User: The target is the AtuA-like ferredoxin-fold domain-containing protein from a Caldilineaceae bacterium.

Target sequence: MKTNSSIILAEKAHCRFGDKGDTALFVLAPYDAADYDALAAVVTPSALREHFGGLSPAQITVTPCPQLGALVLVLRNSLGGGVTRSPALDLHGKTRSSYLLGMRVAWPTA

Starting binder sequence: SNSAEDGDDPLDRLLDIMLRGLGGREVTRDDLENMSDDAFREFIVRLRVLQGKSEDEARADAASVPENDLRVIRMVAIMFVDERDARRANQ

Predicted structure:
Amino acid sequence: MKTNSSIILAEKAHCRFGDKGDTALFVLAPYDAADYDALAAVVTPSALREHFGGLSPAQITVTPCPQLGALVLVLRNSLGGGVTRSPALDLHGKTRSSYLLGMRVAWPTA
Amino acid sequence: SNSAEDGDDPLDRLLDIMLRGLGGREVTRDDLENMSDDAFREFIVRLRVLQGKSEDEARADAASVPENDLRVIRMVAIMFVDERDARRANQ
């Protein structure tokens, strides 16, 4: 019996988008604090690469920040015109947040 | 609705706590950039207390933050201050 179910990230979490030059920054927090560990387990660099496309492993850092109750996603050199730019990240900042939150993940079932 | 979504977002509460600042004054970008790591750990202590931790728990949490994670948390705080300042410029 599987212990995971496929969900869309927006069902469990919300995020804020910010940029610093060519770097995209997402602060991703679960609606329910009890979901923090599950969120950290499913939002991996490889999952982000599959979802955004066009990013190398060296561009992506996922930092758990339990002091904030959040994960911080840093996608370096991903905005504004590098050869490694993700087309999904060319969108307006609110649209970038919605694109991230549309990510499908294998959520641990409770 | 979208308006209720913005008001009930857990990141809005975190943003509000961070932007109200520490000791009753509003936090600026310069404050965050110029804080020593020790001062920034005190910022984290106050944040954790506002989130409902005891002072002892908050101090343990802040002391245990690795230096690299401290930099990431500072970057997030700066992002929130920049967002606040940008919103004010557009009002």

Advisor: All structures and binding outcomes here are predictions, with no experimental affinity measurements behind them.

User: Does L11F, in the binder's helix 1, make the association with the target less stable?

Advisor: Yes, the predicted association becomes less stable. The binder's L11 rests against the target's strand residues H14, C15, R16, V27 and A29, and phenylalanine reaches the same ones. The contacts alone don't explain the loss, though a large, rigid ring may fit this spot less comfortably. The starting design remains the parent, the best so far, on which the next candidate is built.

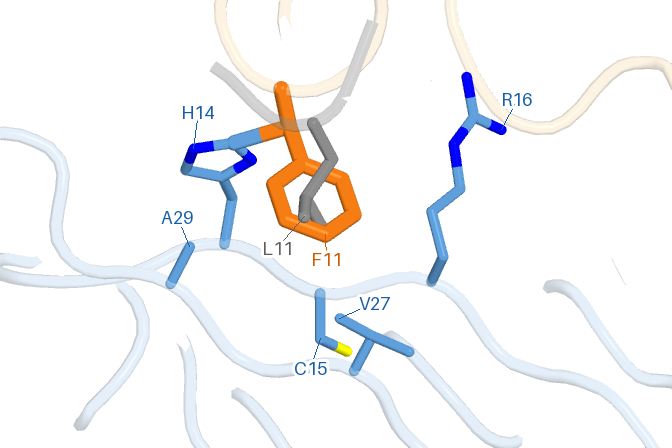
L11F beside target H14, C15, R16, V27 and A29, with the old side chain gray, the new one orange and target residues blue. Dashes in these pictures mark polar contacts in a single prediction; the text follows the consensus of the predictions, so the two can differ.

User: True or false: the D12N candidate binds less tightly than the parent.

Advisor: False; it is predicted to bind far more tightly. In helix 1, the binder's D12 forms a salt bridge with target R16, and asparagine replaces it with a hydrogen bond. The binder's D9 and E83 already pair with that arginine, so a neutral amide may keep a polar contact while easing the crowding of negative charges. D12N is carried forward.

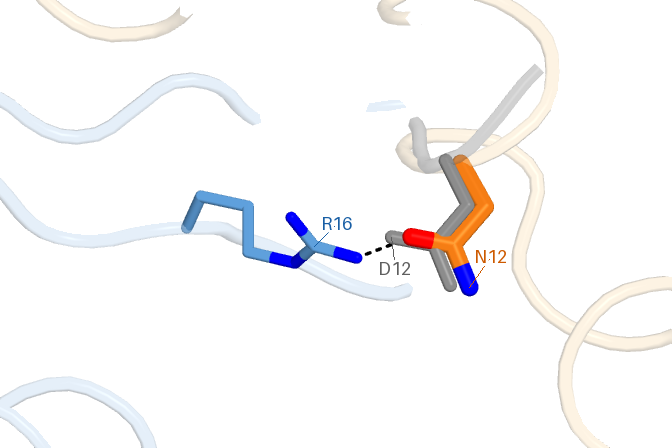
D12N with target R16.

User: Is the candidate with M18F, D69H, V76Y and E83D a stronger binder than the parent?

Advisor: No, it is predicted to be far weaker, and it has no reliable docked position. In the parent, binder M18 in helix 1 touches target L68. Along helix 5, binder D69 meets target T63, binder V76 nestles among target V27, L68 and V72, and binder E83 pairs with target R16. Tyrosine could overfill the valine's site, and aspartate could fall short of the arginine, but no single substitution can be blamed. The parent stays.

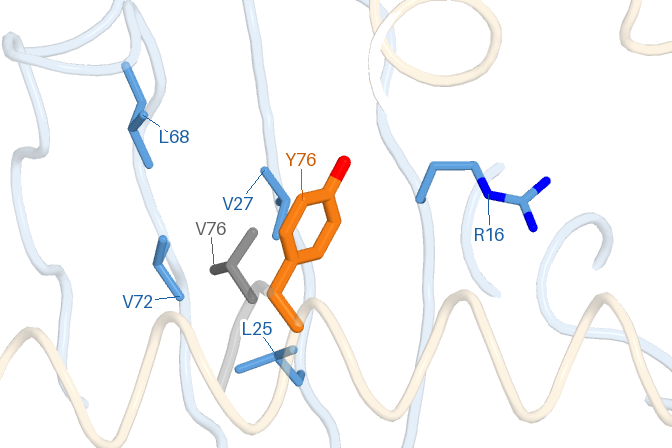
V76Y with target R16, L25, V27, L68 and V72.

User: How does the candidate with E5L and G21A fare against the target, compared with the parent?

Advisor: It fares better in the predictions. Neither binder position, 5 in the opening loop or 21 in helix 1, keeps a consistent contact with the target before or after, so contacts don't account for the gain. Alanine favors a helix more than glycine does, and losing E5 trims the negative charge of an acidic stretch. Either could help, and both substitutions join the parent.

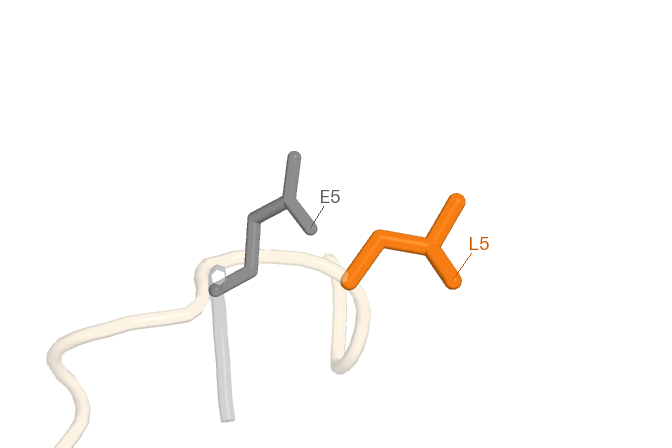
E5L, with the old binder laid onto the new pose and no target residue near enough to draw.

User: Do I73L and M79K together make the association less stable?

Advisor: Yes, far less stable in the model, which finds no convincing pose. Both binder positions lie in helix 5, where the parent's I73 contacts target L68 and its M79 covers target L25 and V27. Putting a charged lysine on that hydrophobic surface, close to target R16, is a plausible cause, although the altered branching at 73 may also matter. Neither is kept.

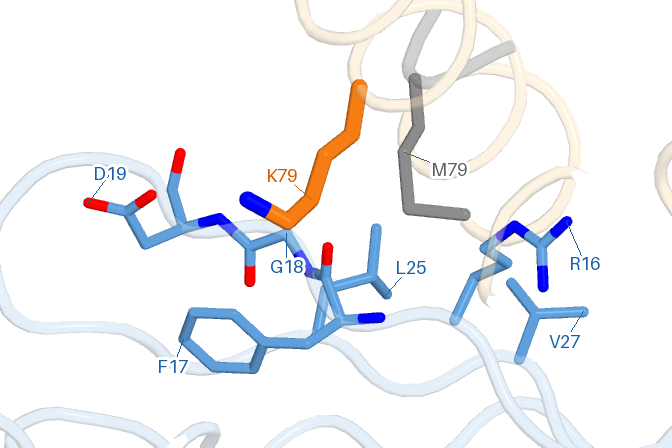
M79K laid onto the earlier design's pose, with target R16, F17, G18, D19, L25 and V27.

User: True or false: the candidate with D8N and L11V binds less tightly than the parent.

Advisor: True, it is predicted to bind far less tightly. Binder loop position 8 only grazes target Y31 with either side chain. V11, however, keeps only target H14 from the leucine's broad patch, and the pose moves. The binder's N12 loses target R16, its M18 loses target L68, and its V72 loses target T63. New contacts, from binder R13 to the backbone of target P30 and from binder M79 and E83 to target R16, apparently don't compensate. The parent is unchanged.

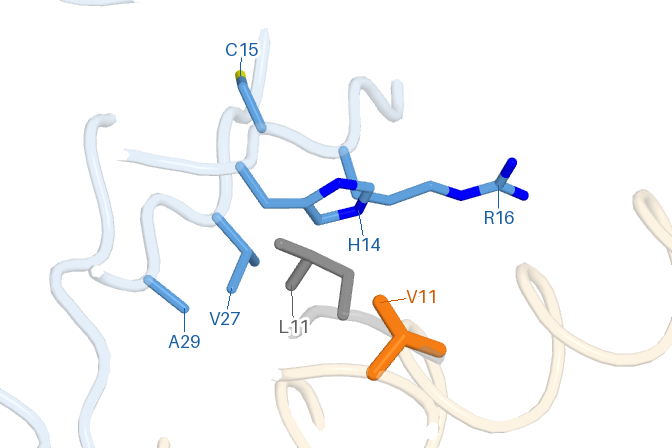
L11V with target H14, C15, R16, V27 and A29.

User: Is the candidate with S1H, D8L, R48Y and Q51R a stronger binder?

Advisor: No, the prediction is far weaker binding. In the binder's opening loop, position 1 stays free of the target and position 8 still just brushes target Y31. In helix 3, Y48 leans on target Q67 as R48 does. The clearest change is that binder Q51 hydrogen-bonds to the backbone of target Q67, whereas arginine only skims target Q67 and L68. Losing that bond may contribute, but it isn't tested separately. All four are dropped.

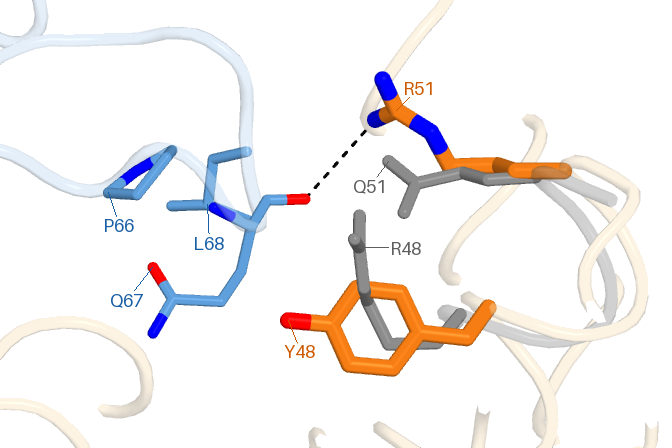
Q51R and R48Y with target P66, Q67 and L68.

User: How does L11V on its own fare, compared with the parent?

Advisor: It fares far worse in the model, so the earlier loss doesn't require D8N. Valine again holds only target H14, the pose shifts, and binder N12, M18 and V72 lose the same partners. Binder R13 now reaches target A33 and the backbone of P30, and binder R48 bonds to the backbone of target P66. In this parent, the shorter side chain seems unable to keep helix 1 seated on the target's strands. Leucine stays.

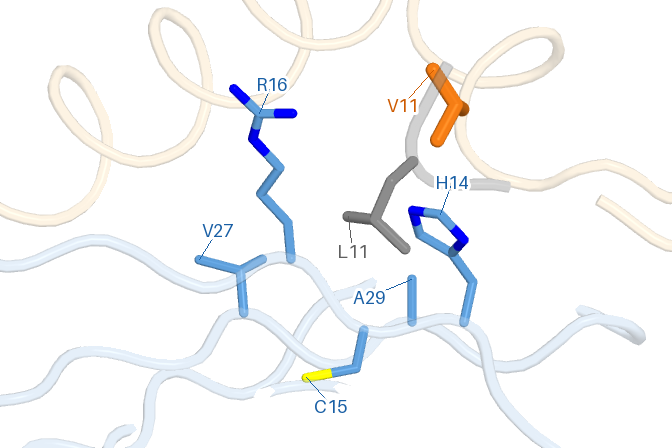
L11V alone, with target H14, C15, R16, V27 and A29.

User: Does A4D make the association less stable?

Advisor: No, predicted stability is about the same. Position 4 is in the binder's opening loop and has no lasting target contact as alanine or aspartate, so the added charge probably just faces solvent. The parent keeps A4.

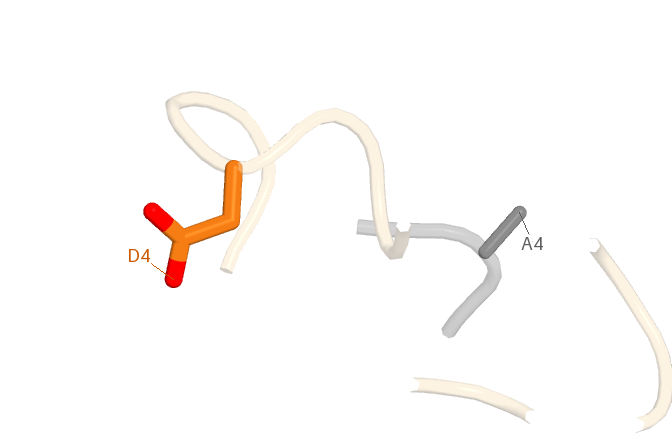
A4D, with the old binder laid onto the new pose and no target residue within drawing range.

User: True or false: the candidate with D9V and M79Y binds less tightly than the parent.

Advisor: True, it is expected to bind far less tightly, and its placement on the target is uncertain. Valine cannot make the salt bridge from binder loop residue D9 to target R16. Tyrosine puts a stiff ring where the flexible binder M79 lies over target L25 and V27. This is another large loss involving M79, which suggests a demanding site, though a second substitution accompanies it each time. The parent stands.

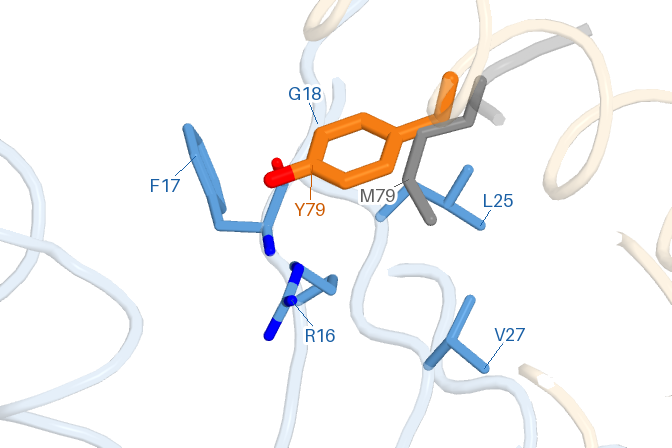
M79Y laid onto the earlier design's pose, with target R16, F17, G18, L25 and V27.

User: Is the candidate with D8L, P10R, I73K and F80Y a stronger binder?

Advisor: No, far weaker by prediction, with no dependable pose. The parent's D8 and F80 have only glancing contacts, with target Y31 and R16 respectively. Its P10, at the start of helix 1, fits against target H14, A29, P30 and Y31, and its I73 meets target L68. Long, charged side chains at these two nonpolar positions are the likelier culprits, though their effects can't be separated. None is carried forward.

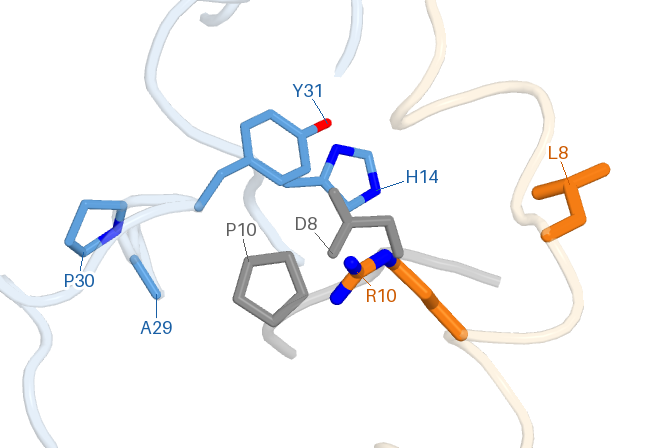
P10R and D8L laid onto the earlier design's pose, with target H14, A29, P30 and Y31.

User: How does the D9G candidate fare against the target?

Advisor: It is predicted to fare worse than the parent. The binder's salt bridge to target R16 disappears, and glycine makes only faint contact with target H14. With no side chain, it offers little in exchange and may also loosen the loop leading into helix 1. D9 stays.

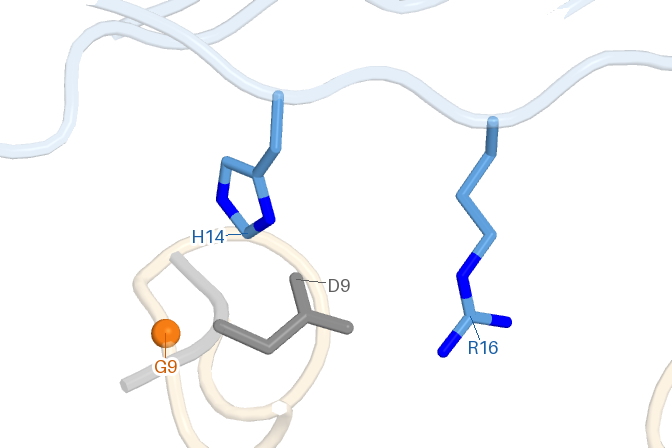
D9G with target H14 and R16.

User: Do L11V and R87K together make the association less stable?

Advisor: Yes, the computed association is far less stable. In helix 5, binder R87 sits near the like charge of target R16, and lysine no longer engages the target. Any relief is apparently outweighed, as V11 again retains only target H14 and binder N12, M18 and V72 lose their partners. Binder R13 picks up target P30 and A33, and binder I44 touches target Q67. The result resembles L11V alone, and the parent remains.

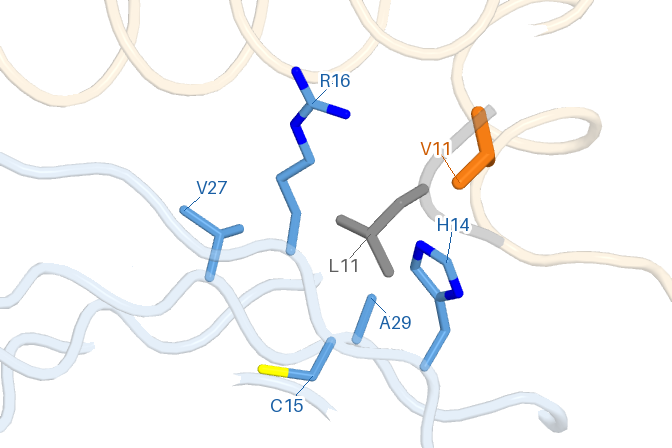
L11V from this candidate, with target H14, C15, R16, V27 and A29.

User: True or false: the candidate with D8Y, L11D, M18I and L47T binds less tightly than the parent.

Advisor: True; predicted binding is far looser, and no trustworthy pose emerges. The parent's D8 lightly touches target Y31, and its L47 in helix 3 skims target Q67 and L68. Its M18 contacts target L68, while its L11 covers a patch that includes target V27 and A29. Burying an aspartate there would probably be costly, but the other substitutions may share the blame. The parent holds.

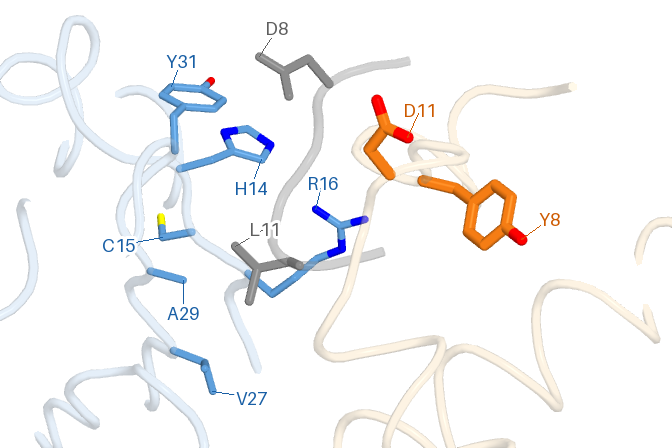
L11D and D8Y laid onto the earlier design's pose, with target H14, C15, R16, V27, A29 and Y31.

User: Is the candidate with D9A, L11V, V27A and D69T a stronger binder than the parent?

Advisor: Yes, it is predicted to be stronger, despite the earlier results with valine. Here binder V11 contacts all of the leucine's partners, adds target L28, and makes a backbone hydrogen bond to target H14. Binder A9 gives up the salt bridge to target R16 and rests on target H14. Binder loop position 27 stays out of contact, and binder T69 lightly touches target T63, P64, C65 and Q67. Elsewhere, binder E33 gains a salt bridge to target K20, binder M75 reaches target V74, and binder M79 reaches target R16.

Smaller side chains at 9 and 11 together may let this segment settle closer to the target's strand, although no candidate isolates that pair. Valine's effect evidently depends on the rest of the binder. All four substitutions enter the parent.

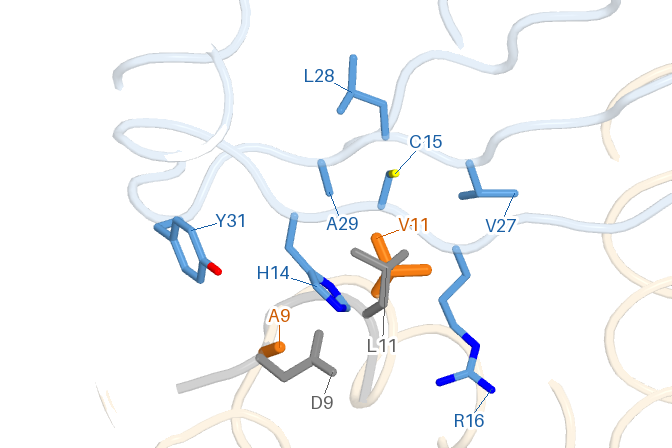
L11V and D9A with target H14, C15, R16, V27, L28, A29 and Y31.

User: How does the M75P candidate fare, compared with the parent?

Advisor: It fares worse in the predictions. Binder M75 spans target L25 and V74, whereas proline hardly reaches L25. Binder V76 also loses target L68, and binder R29 and E33 move away from target K20, removing both a repulsion and a salt bridge. Proline is short and lacks a backbone hydrogen-bond donor, so it probably costs hydrophobic contact and distorts helix 5. Methionine stays.

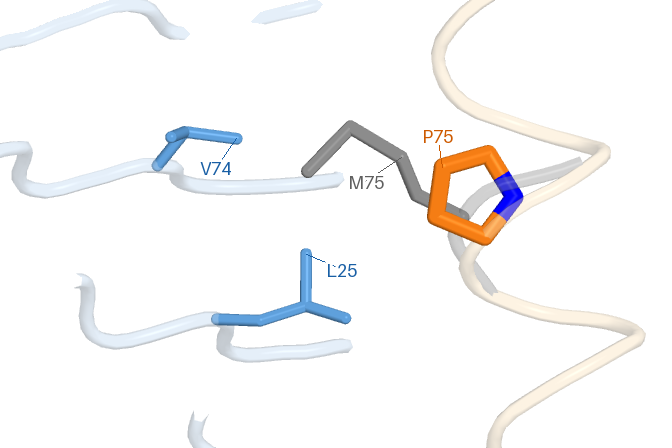
M75P with target L25 and V74.

User: Do L15G, Q51L, V72I and V76P make the association less stable?

Advisor: Yes, it is modelled as less stable. Binder position 15 loses a slight touch on target R16, and binder L51 cannot make glutamine's hydrogen bond to the backbone of target Q67. Binder I72 keeps target T63 and V72, while binder P76 keeps target V27 and V72 but loses L68. Binder M79 slips off target R16 and F17, although binder P10 gains target P30 and binder L47 gains target L68. Glycine and proline may weaken their helices, and the lost bond may add to the cost. The set is discarded.

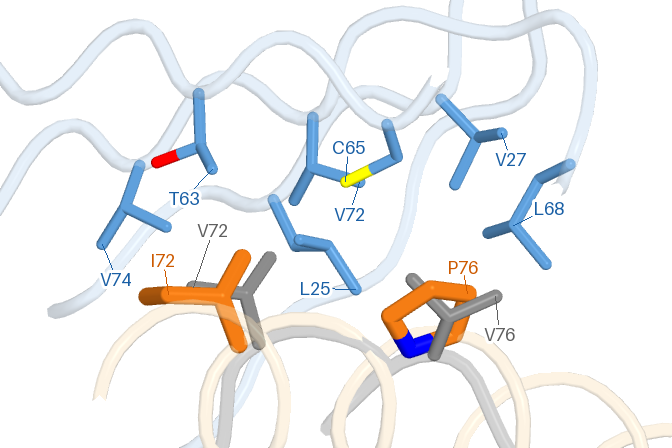
V76P and V72I with target L25, V27, T63, C65, L68, V72 and V74.

User: True or false: the A9E candidate binds less tightly than the parent.

Advisor: False; predicted binding is roughly equal. Glutamate keeps alanine's contact with target H14 and also lies against target Y31, forming a hydrogen bond to it. Meanwhile, the salt bridge from binder E33 to target K20 is lost, so the changes may offset each other. The parent keeps A9.

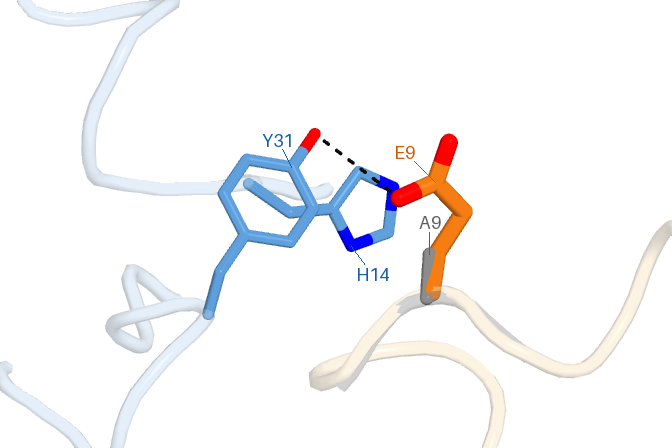
A9E with target H14 and Y31.

User: Is the candidate with N12R and R29Y a stronger binder?

Advisor: No, it is expected to be weaker. In helix 2, binder Y29 replaces a like-charge approach to target K20 with packing and a hydrogen bond, which looks favorable. But binder R12 trades the hydrogen bond to target R16 for two positive charges side by side, and binder V11 loses its backbone bond to target H14. The harm around position 12 probably outweighs any benefit at 29, though neither substitution is tested alone. The parent is retained.

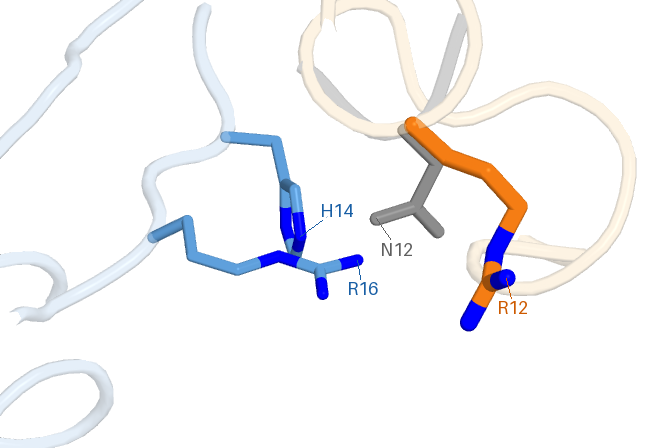
N12R with target H14 and R16.

User: Which design is best overall?

Advisor: It is the one carrying E5L, D9A, L11V, D12N, G21A, V27A and D69T. It has a confidently modelled interface and is predicted to bind far better than the starting design.

Final sequence: SNSALDGDAPVNRLLDIMLRALGGREATRDDLENMSDDAFREFIVRLRVLQGKSEDEARADAASVPENTLRVIRMVAIMFVDERDARRANQ

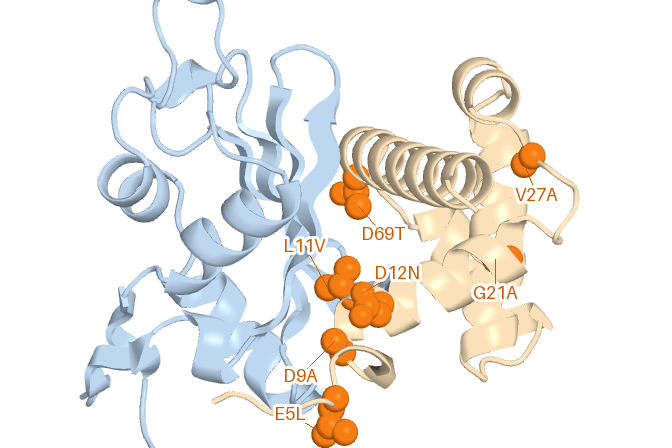
The whole final complex, with the target pale blue, the binder pale orange and side chains that differ from the start as orange spheres.

User: What does this target want from a binder?

Advisor: The predictions favor hydrophobic contact from binder helices 1 and 5, edged with polar bonds. Binder P10 and an aliphatic residue at 11 cover the area around target H14, V27 and A29. Leucine suits position 11 in the earlier parents, while valine is favored only in the combination that includes A9. Binder L14 and M18 meet target L68. Compact, branched V72, I73 and V76 and flexible M75 and M79 cover the surface running from target L25 and V27 to C65, L68, V72 and V74.

Among polar contacts, the clearest preference is neutral asparagine over aspartate at binder position 12, facing target R16. The best design also pairs binder E83 with target R16, binder E33 with target K20, and binder Q51 with the backbone of target Q67. At binder position 9, alanine and glutamate do about equally well.

The predictions disfavor phenylalanine at binder position 11, glycine at 9 and proline at 75. Less directly, because these come with other substitutions, they argue against charges at binder positions 10, 11, 73 and 79, tyrosine at 76 or 79, proline at 76, replacing Q51, and an arginine at 12 beside the target's R16.